User: The target is a HEPN domain-containing protein, and the binder is a nanobody. How does the starting design sit on it?

Target: MSPALQKLLEERKIMRIRRDPALVAKEVAAAKADLKDAKESLALKKSKWATIQGYYAMFHSARALLHEKGFREKSHHALLVAVRELYASEIERSLMQEFEHGMYLRQEADYGLKFSERGAQDVIETAEKMLERTKAVLKLK

Starting nanobody: QLQLVESGGGLVQAGGSMRLSCAASRNIDDRIVGWHRQAPGKQRELVAKILTFSTIYADSVKGRFTISRDNTKNTVYLQMNSLKVEDTAVYYCAANEYFSTPEYWGQGTQVTVSS

Backbone model:
């Protein structure tokens, strides 16, 4: 177990749970639904909502991966770090950096009132990559 | 509950370099930490942010400024190179959790760039 993952457990920022394929499937379904909604919002030029929805598609993809390993997160930061540590060999570092950038863009859209059509497109592209990688890792093709 | 103390400011000639430090009173591993600046008569503006895996810079400082962190010392740094007169400002350190606005601010440190 990596030092970063151990620290998250000790600080109770993630918790062990029994692996449940139904929970994993629910998260993947939520990721698909949010991605679809994000694309629809972008087509309507609703860049703020597209950004938020696209981020949640990433979030649910990441959560599916975490639940597959028998963990539950207590925060978005803990989810980010735990998935990075648990899937270092399956998910490239650059995709995890894109996920973190999606968190930042969602934060700026929600709390900073800063968003753009280009930012929303970037978030949706990352959400697509994350969903495809998640399905590959979980063998859900 | 979190305290931030900036240091390292002062007077420097244009073209020079300076390093600012932001020391935190407790662990900041799970926080976004940023540097902001405010010149006299101007609105406070973002300079740089450091996240867990990435950094973000204002366009006006890209390539000249570098933000970094040392989590063992609970400290964030701003290395400022190729300083310009327009970089003159009070520089503030700020910290927040993901999905929140900055909650904690330092007192600021003056940076003055002379021609």
């Amino acid at each position: 177990m990596s030092p970063a993952l151990q620290k998250l457990l000790e600080e109770r920022k993630i918790m062990r749970i029994r692996r449940d394929p139904a929970l994993v499937a629910k998260e993947v379904a939520a990721a698909k639904a949010d991605l679809k909604d994000a694309k629809e919002s972008l087509a309507l030029k609703k860049s703020k909502w597209a950004t938020i929805q696209g981020y949640y598609a990433m979030f649910h993809s990441a959560r599916a991966l975490l639940h597959e390993k028998g963990f539950r997160e207590k925060s978005h930061h803990a989810l980010l770090v735990a998935v990075r540590e648990l899937y270092a060999s399956e998910i490239e570092r650059s995709l995890m950096q894109e996920f973190e950038h999606g968190m930042y863009l969602r934060q700026e859209a929600d709390y900073g009132l800063k968003f753009s059509e280009r930012g929303a497109q970037d978030v949706i592209e990352t959400a697509e990559k994350m969903l495809e990688r998640t399905k590959a890792v979980l063998k859900l093709k | 509950q979190l305290q931030l103390v900036e240091s390292g400011g002062g007077l420097v000639q244009a073209g020079g370099s300076m390093r600012l430090s932001c020391a935190a009173s407790r662990n900041i591993d799970d926080r976004i930490v940023g540097w902001h600046r405010q010149a006299p008569g101007k609105q406070r503006e973002l300079v740089a942010k450091i996240l867990t895996f990435s950094t973000i810079y204002a366009d006006s400082v890209k390539g000249r400024f570098t933000i970094s962190r040392d989590n063992t010392k609970n400290t964030v740094y701003l290395q400022m190179n190729s300083l310009k007169v327009e970089d003159t400002a009070v520089y503030y350190c700020a910290a927040n959790e993901y999905f929140s606005t900055p909650e904690y601010w330092g007192q600021g440190t003056q940076v003055t760039v002379s021609s």

Expert: All structures and binding outcomes here are computed predictions, not measurements. Numbering runs sequentially along each chain, without an antibody scheme.

The nanobody covers a mostly helical surface. Its CDR2 residues Thr52, Phe53 and Ser54 hydrogen-bond to target Glu100, as does Tyr98 in CDR3. Binder Phe99 lies against target Tyr55, His76, Met103, Arg106, Gln107 and Tyr111. In CDR1, Asp29 and Asp30 form salt bridges with target Lys7 and Lys13, respectively.

User: Suppose someone swaps in F99H and T101P in CDR3. Is that an upgrade for binding?

Expert: Yes, a predicted upgrade. Binder His99 gives up phenylalanine's broad packing but makes a backbone hydrogen bond to target Tyr111. Binder Pro101 rests against that tyrosine, which threonine only grazed. Proline may also stiffen the loop, though neither change is tested alone. This mutant becomes the parent sequence.

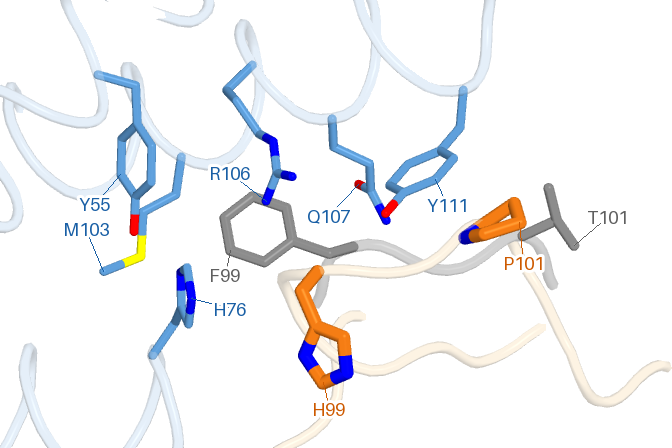
F99H and T101P, with old side chains in gray, new ones in orange, and target residues, including His76, Gln107 and Tyr111, in blue. In every panel, a dashed line is a polar contact in that particular model; only those that persist from model to model count as bonds in the text.

User: Could L51N and T52Q in CDR2, with P101V, weaken the interaction?

Expert: Yes, they likely weaken it greatly. In the parent sequence, Leu51 touches target Glu100, Thr52 bonds to target His77 and Glu100, and Pro101 meets target Tyr111. The mutant cannot be placed reliably, so its contacts offer no explanation. It is dropped.

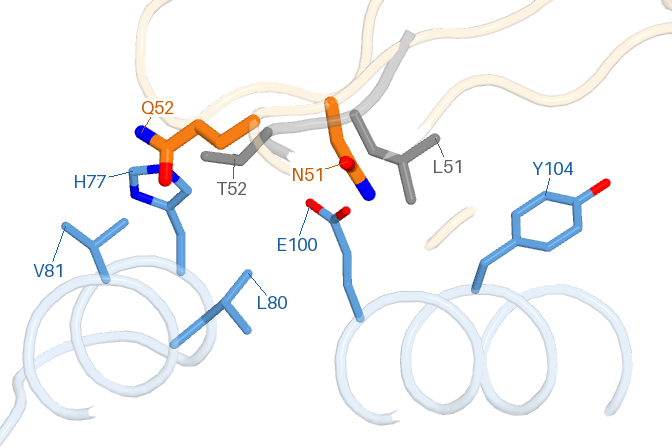
T52Q and L51N overlaid on the parent's pose, near target His77, Glu100 and Tyr104.

User: What is the expected outcome of L51M relative to the parent sequence?

Expert: Binding is likely improved. Binder Met51 keeps leucine's contact with target Glu100 and also reaches Tyr104, plausibly because its longer, flexible side chain can settle against the ring. Binder Tyr98 adds a backbone hydrogen bond to target Gln107. The change carries forward.

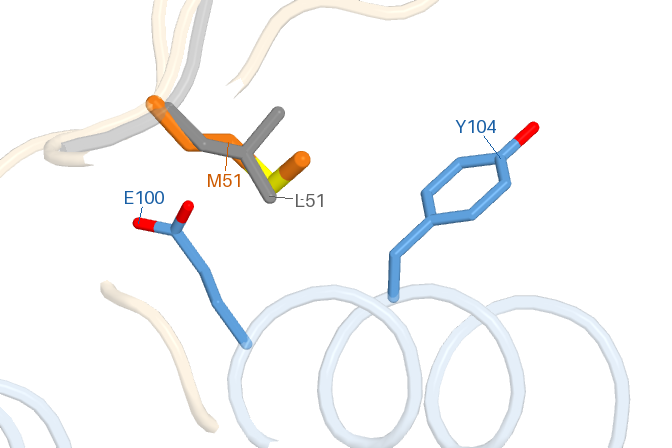
L51M beside target Glu100 and Tyr104.

User: What would you expect from D30E, S54F and Y98W, one in each CDR?

Expert: Expect much weaker binding. Binder Glu30 keeps the salt bridge to target Lys13. Binder Phe54 and Trp98 gain packing against target His101 and Tyr104, respectively, but both lose side-chain hydrogen bonds to target Glu100. Taking two hydroxyls away from that carboxylate may be costly. The parent sequence stays.

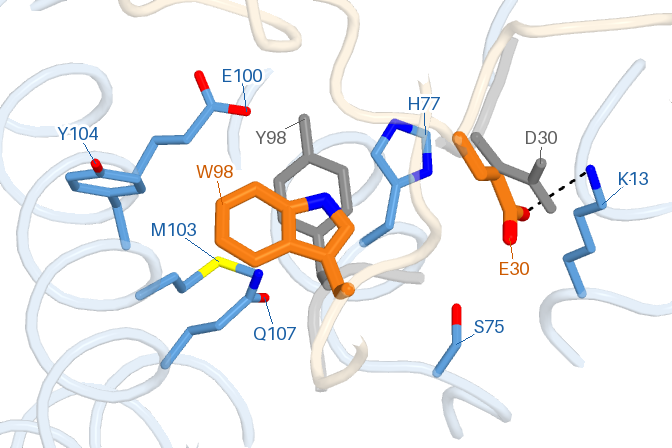
Y98W and D30E with target Lys13, His77, Glu100 and Tyr104.

User: Suppose only Y98W goes in. Is that an upgrade?

Expert: No, a large predicted downgrade, so it is not kept. Like tyrosine, binder Trp98 lies against target His77, Glu100 and Met103, but the hydrogen bond to Glu100 and the backbone bond to Gln107 disappear. In this setting, the bigger ring seems to offer nothing in return.

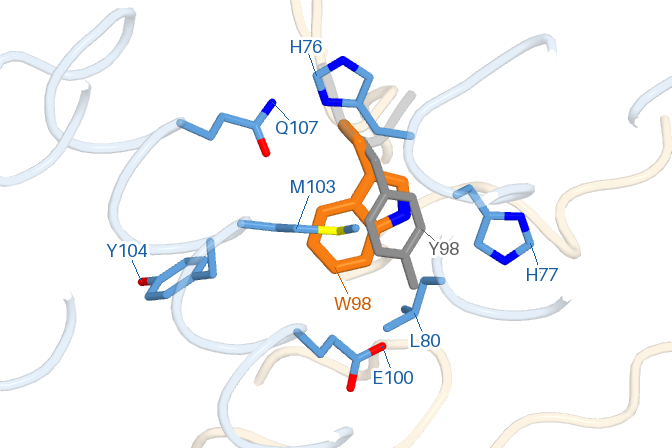
Y98W among target His77, Glu100, Met103 and Gln107.

User: Could S54K in CDR2 and S100H in CDR3 weaken the interaction?

Expert: Yes, they likely weaken it. Binder His100 retains serine's backbone bond to target Gln107. Binder Lys54 lies along target Gln97 and His101, losing serine's side-chain bond to Glu100 without forming a salt bridge. That loss may contribute, and neither change is kept.

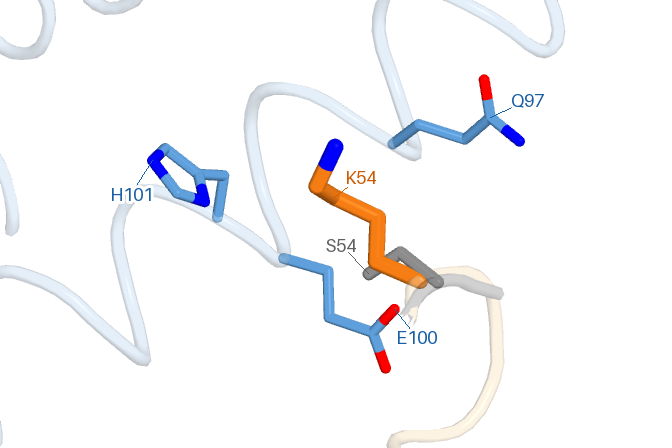
S54K beside target Gln97, Glu100 and His101.

User: How is T52K expected to compare with the parent sequence?

Expert: Binding is likely severely impaired. Binder Thr52 hydrogen-bonds to target His77 and, through the backbone, Glu100, whereas the mutant has no dependable placement. A long lysine may not fit there, but that is only an inference. Threonine stays.

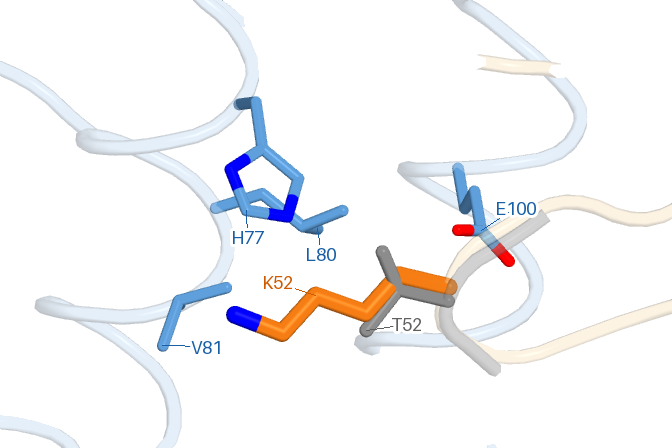
T52K overlaid on the parent's pose, near target His77, Leu80, Val81 and Glu100.

User: What would you expect if Y98R were applied?

Expert: Expect far weaker binding. Arginine might look like a partner for target Glu100, but it removes the binder's aromatic ring that lies against target His77, Glu100 and Met103. The modelled arrangement is too uncertain to establish a cause. The parent sequence stands.

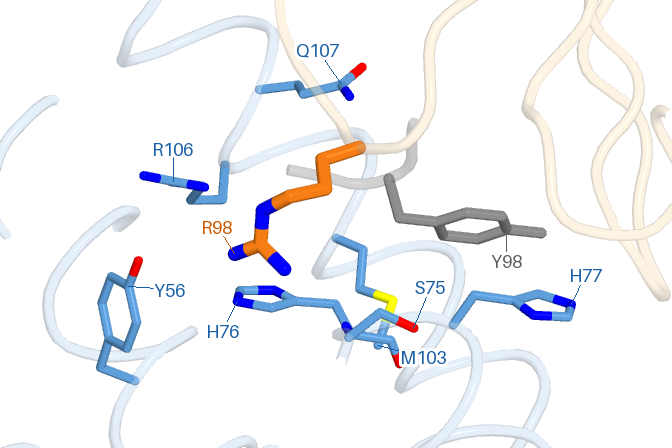
Y98R overlaid on the parent's pose, near target His77, Met103 and Arg106.

User: Suppose someone combines S54V, Y98W and H99F. Is that an upgrade?

Expert: Yes, a predicted upgrade. Binder Phe99 regains its broad packing, now with backbone bonds to both target Gln107 and Tyr111. Binder Val54 and Trp98 give up side-chain bonds to target Glu100 but lie against it, with valine also meeting target Gln97 and tryptophan meeting Met103, Tyr104 and Gln107. Binder Ile32 now reaches target Gln107 too.

Since Y98W alone fares badly, its effect appears to depend on its neighbours, and no single change can take the credit. This mutant becomes the parent sequence.

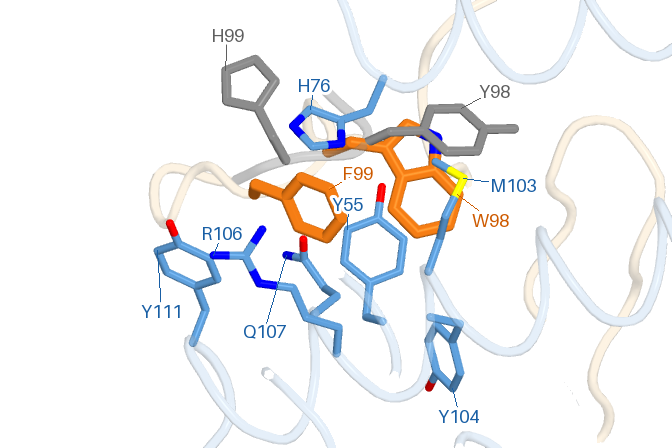
H99F and Y98W with target Tyr55, Met103, Tyr104, Gln107 and Tyr111.

User: Could I32K in CDR1, with F99N and S100N, weaken the interaction?

Expert: Yes, they likely weaken it sharply. Binder Asn99 hydrogen-bonds to target His76 but loses most of the ring's packing, a plausible cause. Binder Lys32 and Asn100 only brush the target, while Trp98 shifts from target Tyr104 and Gln107 toward His77. None of the changes is kept.

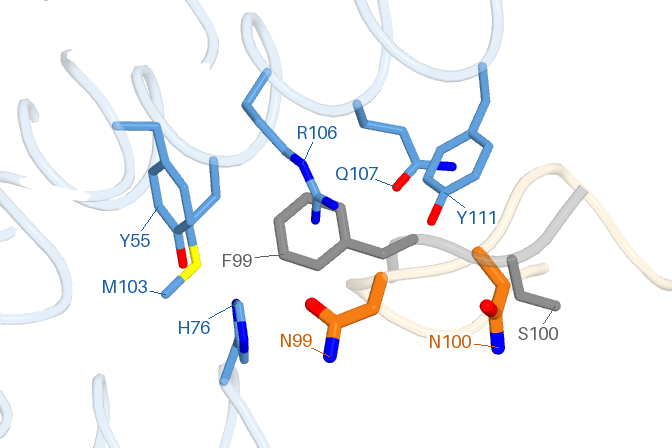
F99N and S100N with target His76, Gln107 and Tyr111.

User: Give the expected outcome of R31Y with W98F, relative to the parent sequence.

Expert: Binding is likely impaired. Binder position 31, in CDR1, makes no lasting target contact with either side chain. Binder Phe98 keeps target Glu100 and Met103 but misses Tyr104 and Gln107, suggesting that the smaller ring covers too little. The mutant is set aside.

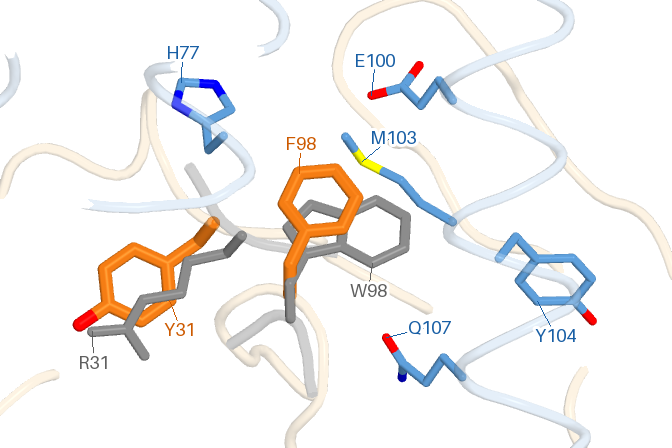
W98F and R31Y with target Glu100, Met103, Tyr104 and Gln107.

User: What would you expect from F99N alone?

Expert: Expect much weaker binding. Binder Asn99 hydrogen-bonds to target Arg106 and keeps the backbone bond to Tyr111, but phenylalanine's packing vanishes. A small amide apparently cannot replace a ring here, and even the histidine accepted earlier is aromatic. Phenylalanine stays.

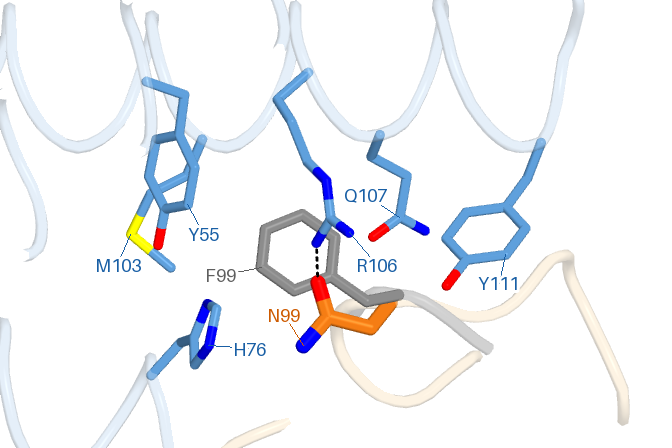
F99N among target Tyr55, His76, Arg106 and Tyr111.

User: Suppose someone swaps in S100D. Is that an upgrade?

Expert: No, a steep predicted downgrade. Binder Asp100 gains a backbone bond to target Gln107, which serine now only skims, but binder Ile32 and Trp98 both lose contact with that glutamine. The charge may unsettle the loop, though the contacts only partly explain so large a drop. Serine stays.

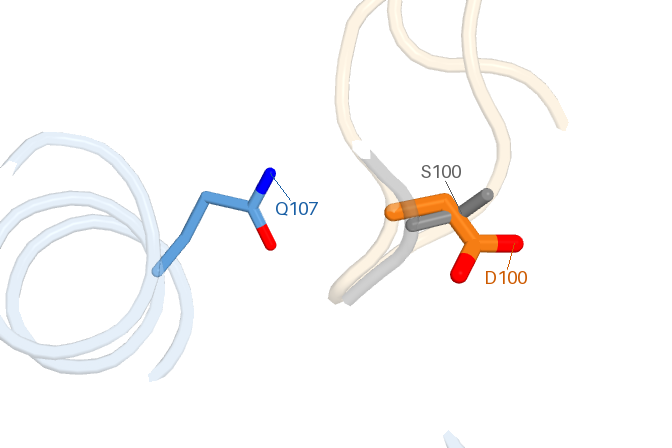
S100D beside target Gln107.

User: Could D30S, I56L and W98F weaken the interaction?

Expert: Yes, they likely weaken it. Binder Ser30 still meets target His77, and Leu56 in CDR2 still meets target Tyr104. Binder Phe98 reaches that tyrosine this time, but it and Ile32 lose target Gln107. Both W98F mutants share this loss, though neither isolates the change. The parent sequence remains.

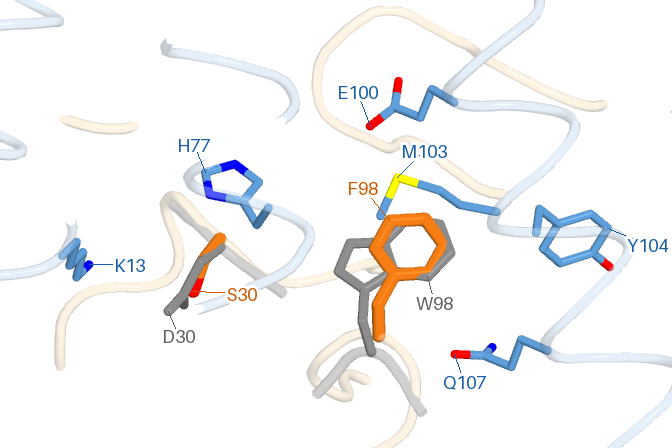
W98F and D30S with target Lys13, His77, Tyr104 and Gln107.

User: How should T52D with F99L compare with the parent sequence?

Expert: Binding is likely much impaired. Binder Asp52 gains a salt bridge to target Arg84, but puts a negative charge beside target Glu100, where threonine offered a hydrogen bond. Binder Leu99 loses packing against target Arg106, Gln107 and Tyr111. Repulsion and reduced coverage may both contribute, and neither change is kept.

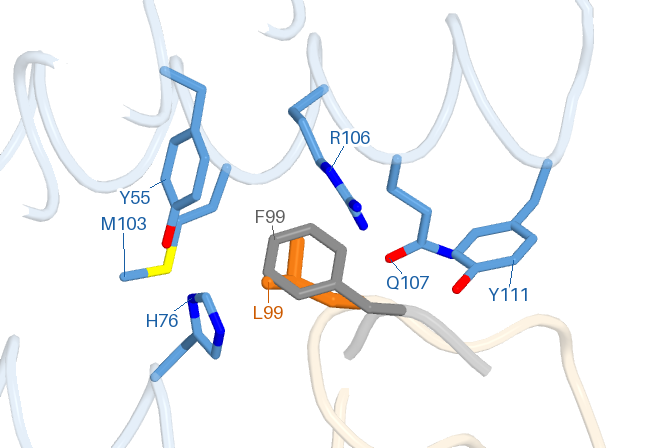
F99L among target Tyr55, His76, Met103 and Tyr111.

User: What would you expect from M51Y, W98K and F99L together?

Expert: Expect far weaker binding. Binder Tyr51 keeps methionine's partners. Binder Lys98 forms a salt bridge with target Glu100 but loses Tyr104 and Gln107, and binder Leu99 no longer lies against target Tyr111. The new charge pair seemingly cannot repay the lost aromatic packing. The mutant is dropped.

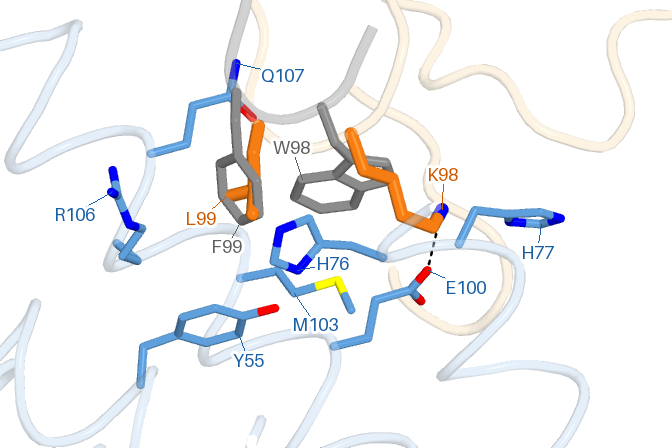
F99L and W98K with target Tyr55, Glu100, Met103 and Gln107.

User: Which design comes out best overall?

Expert: The one carrying L51M, S54V, Y98W and T101P, with Phe99 restored. It is predicted to bind far better than the start, with a confidently modelled interface.

Final nanobody: QLQLVESGGGLVQAGGSMRLSCAASRNIDDRIVGWHRQAPGKQRELVAKIMTFVTIYADSVKGRFTISRDNTKNTVYLQMNSLKVEDTAVYYCAANEWFSPPEYWGQGTQVTVSS

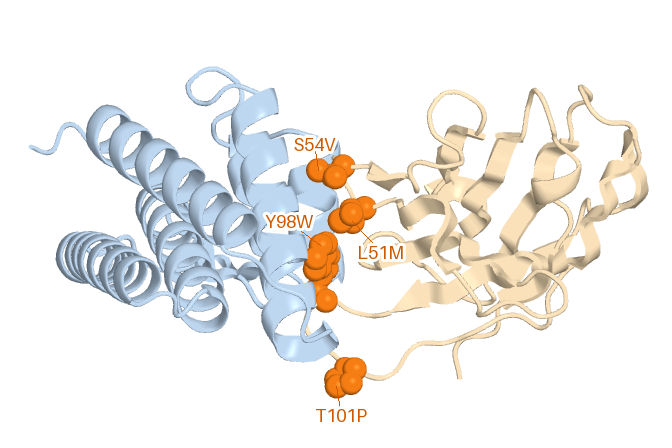
The final complex, with the target in pale blue, the binder in pale orange, and side chains that differ from the start as orange spheres.

User: What does this target want from a binder?

Expert: The predictions favor hydrogen bonds around target Glu100 and broad packing along its helix toward Tyr111. In CDR2, that means a small hydroxyl-bearing Thr52 bonded to target His77 and Glu100, backed by packing and backbone bonds from binder Phe53 and Val54. A flexible, hydrophobic Met51 extends the binder's reach to target Tyr104.

In CDR3, they favor aromatic rings at 98 and 99. Phe99 covers the target patch around Tyr55, Met103 and Tyr111, while binder Trp98 succeeds only in the company of Val54 and Phe99. The best design also has Ser100 and Pro101, although proline's own contribution is never isolated.

They disfavor lysine at binder position 52, arginine at 98, asparagine at 99 and aspartate at 100. Glutamine or aspartate at 52, lysine or phenylalanine at 98, and leucine at 99 also fare poorly, though they appear only in combinations. Trading these packed contacts for a new salt bridge is not predicted to pay.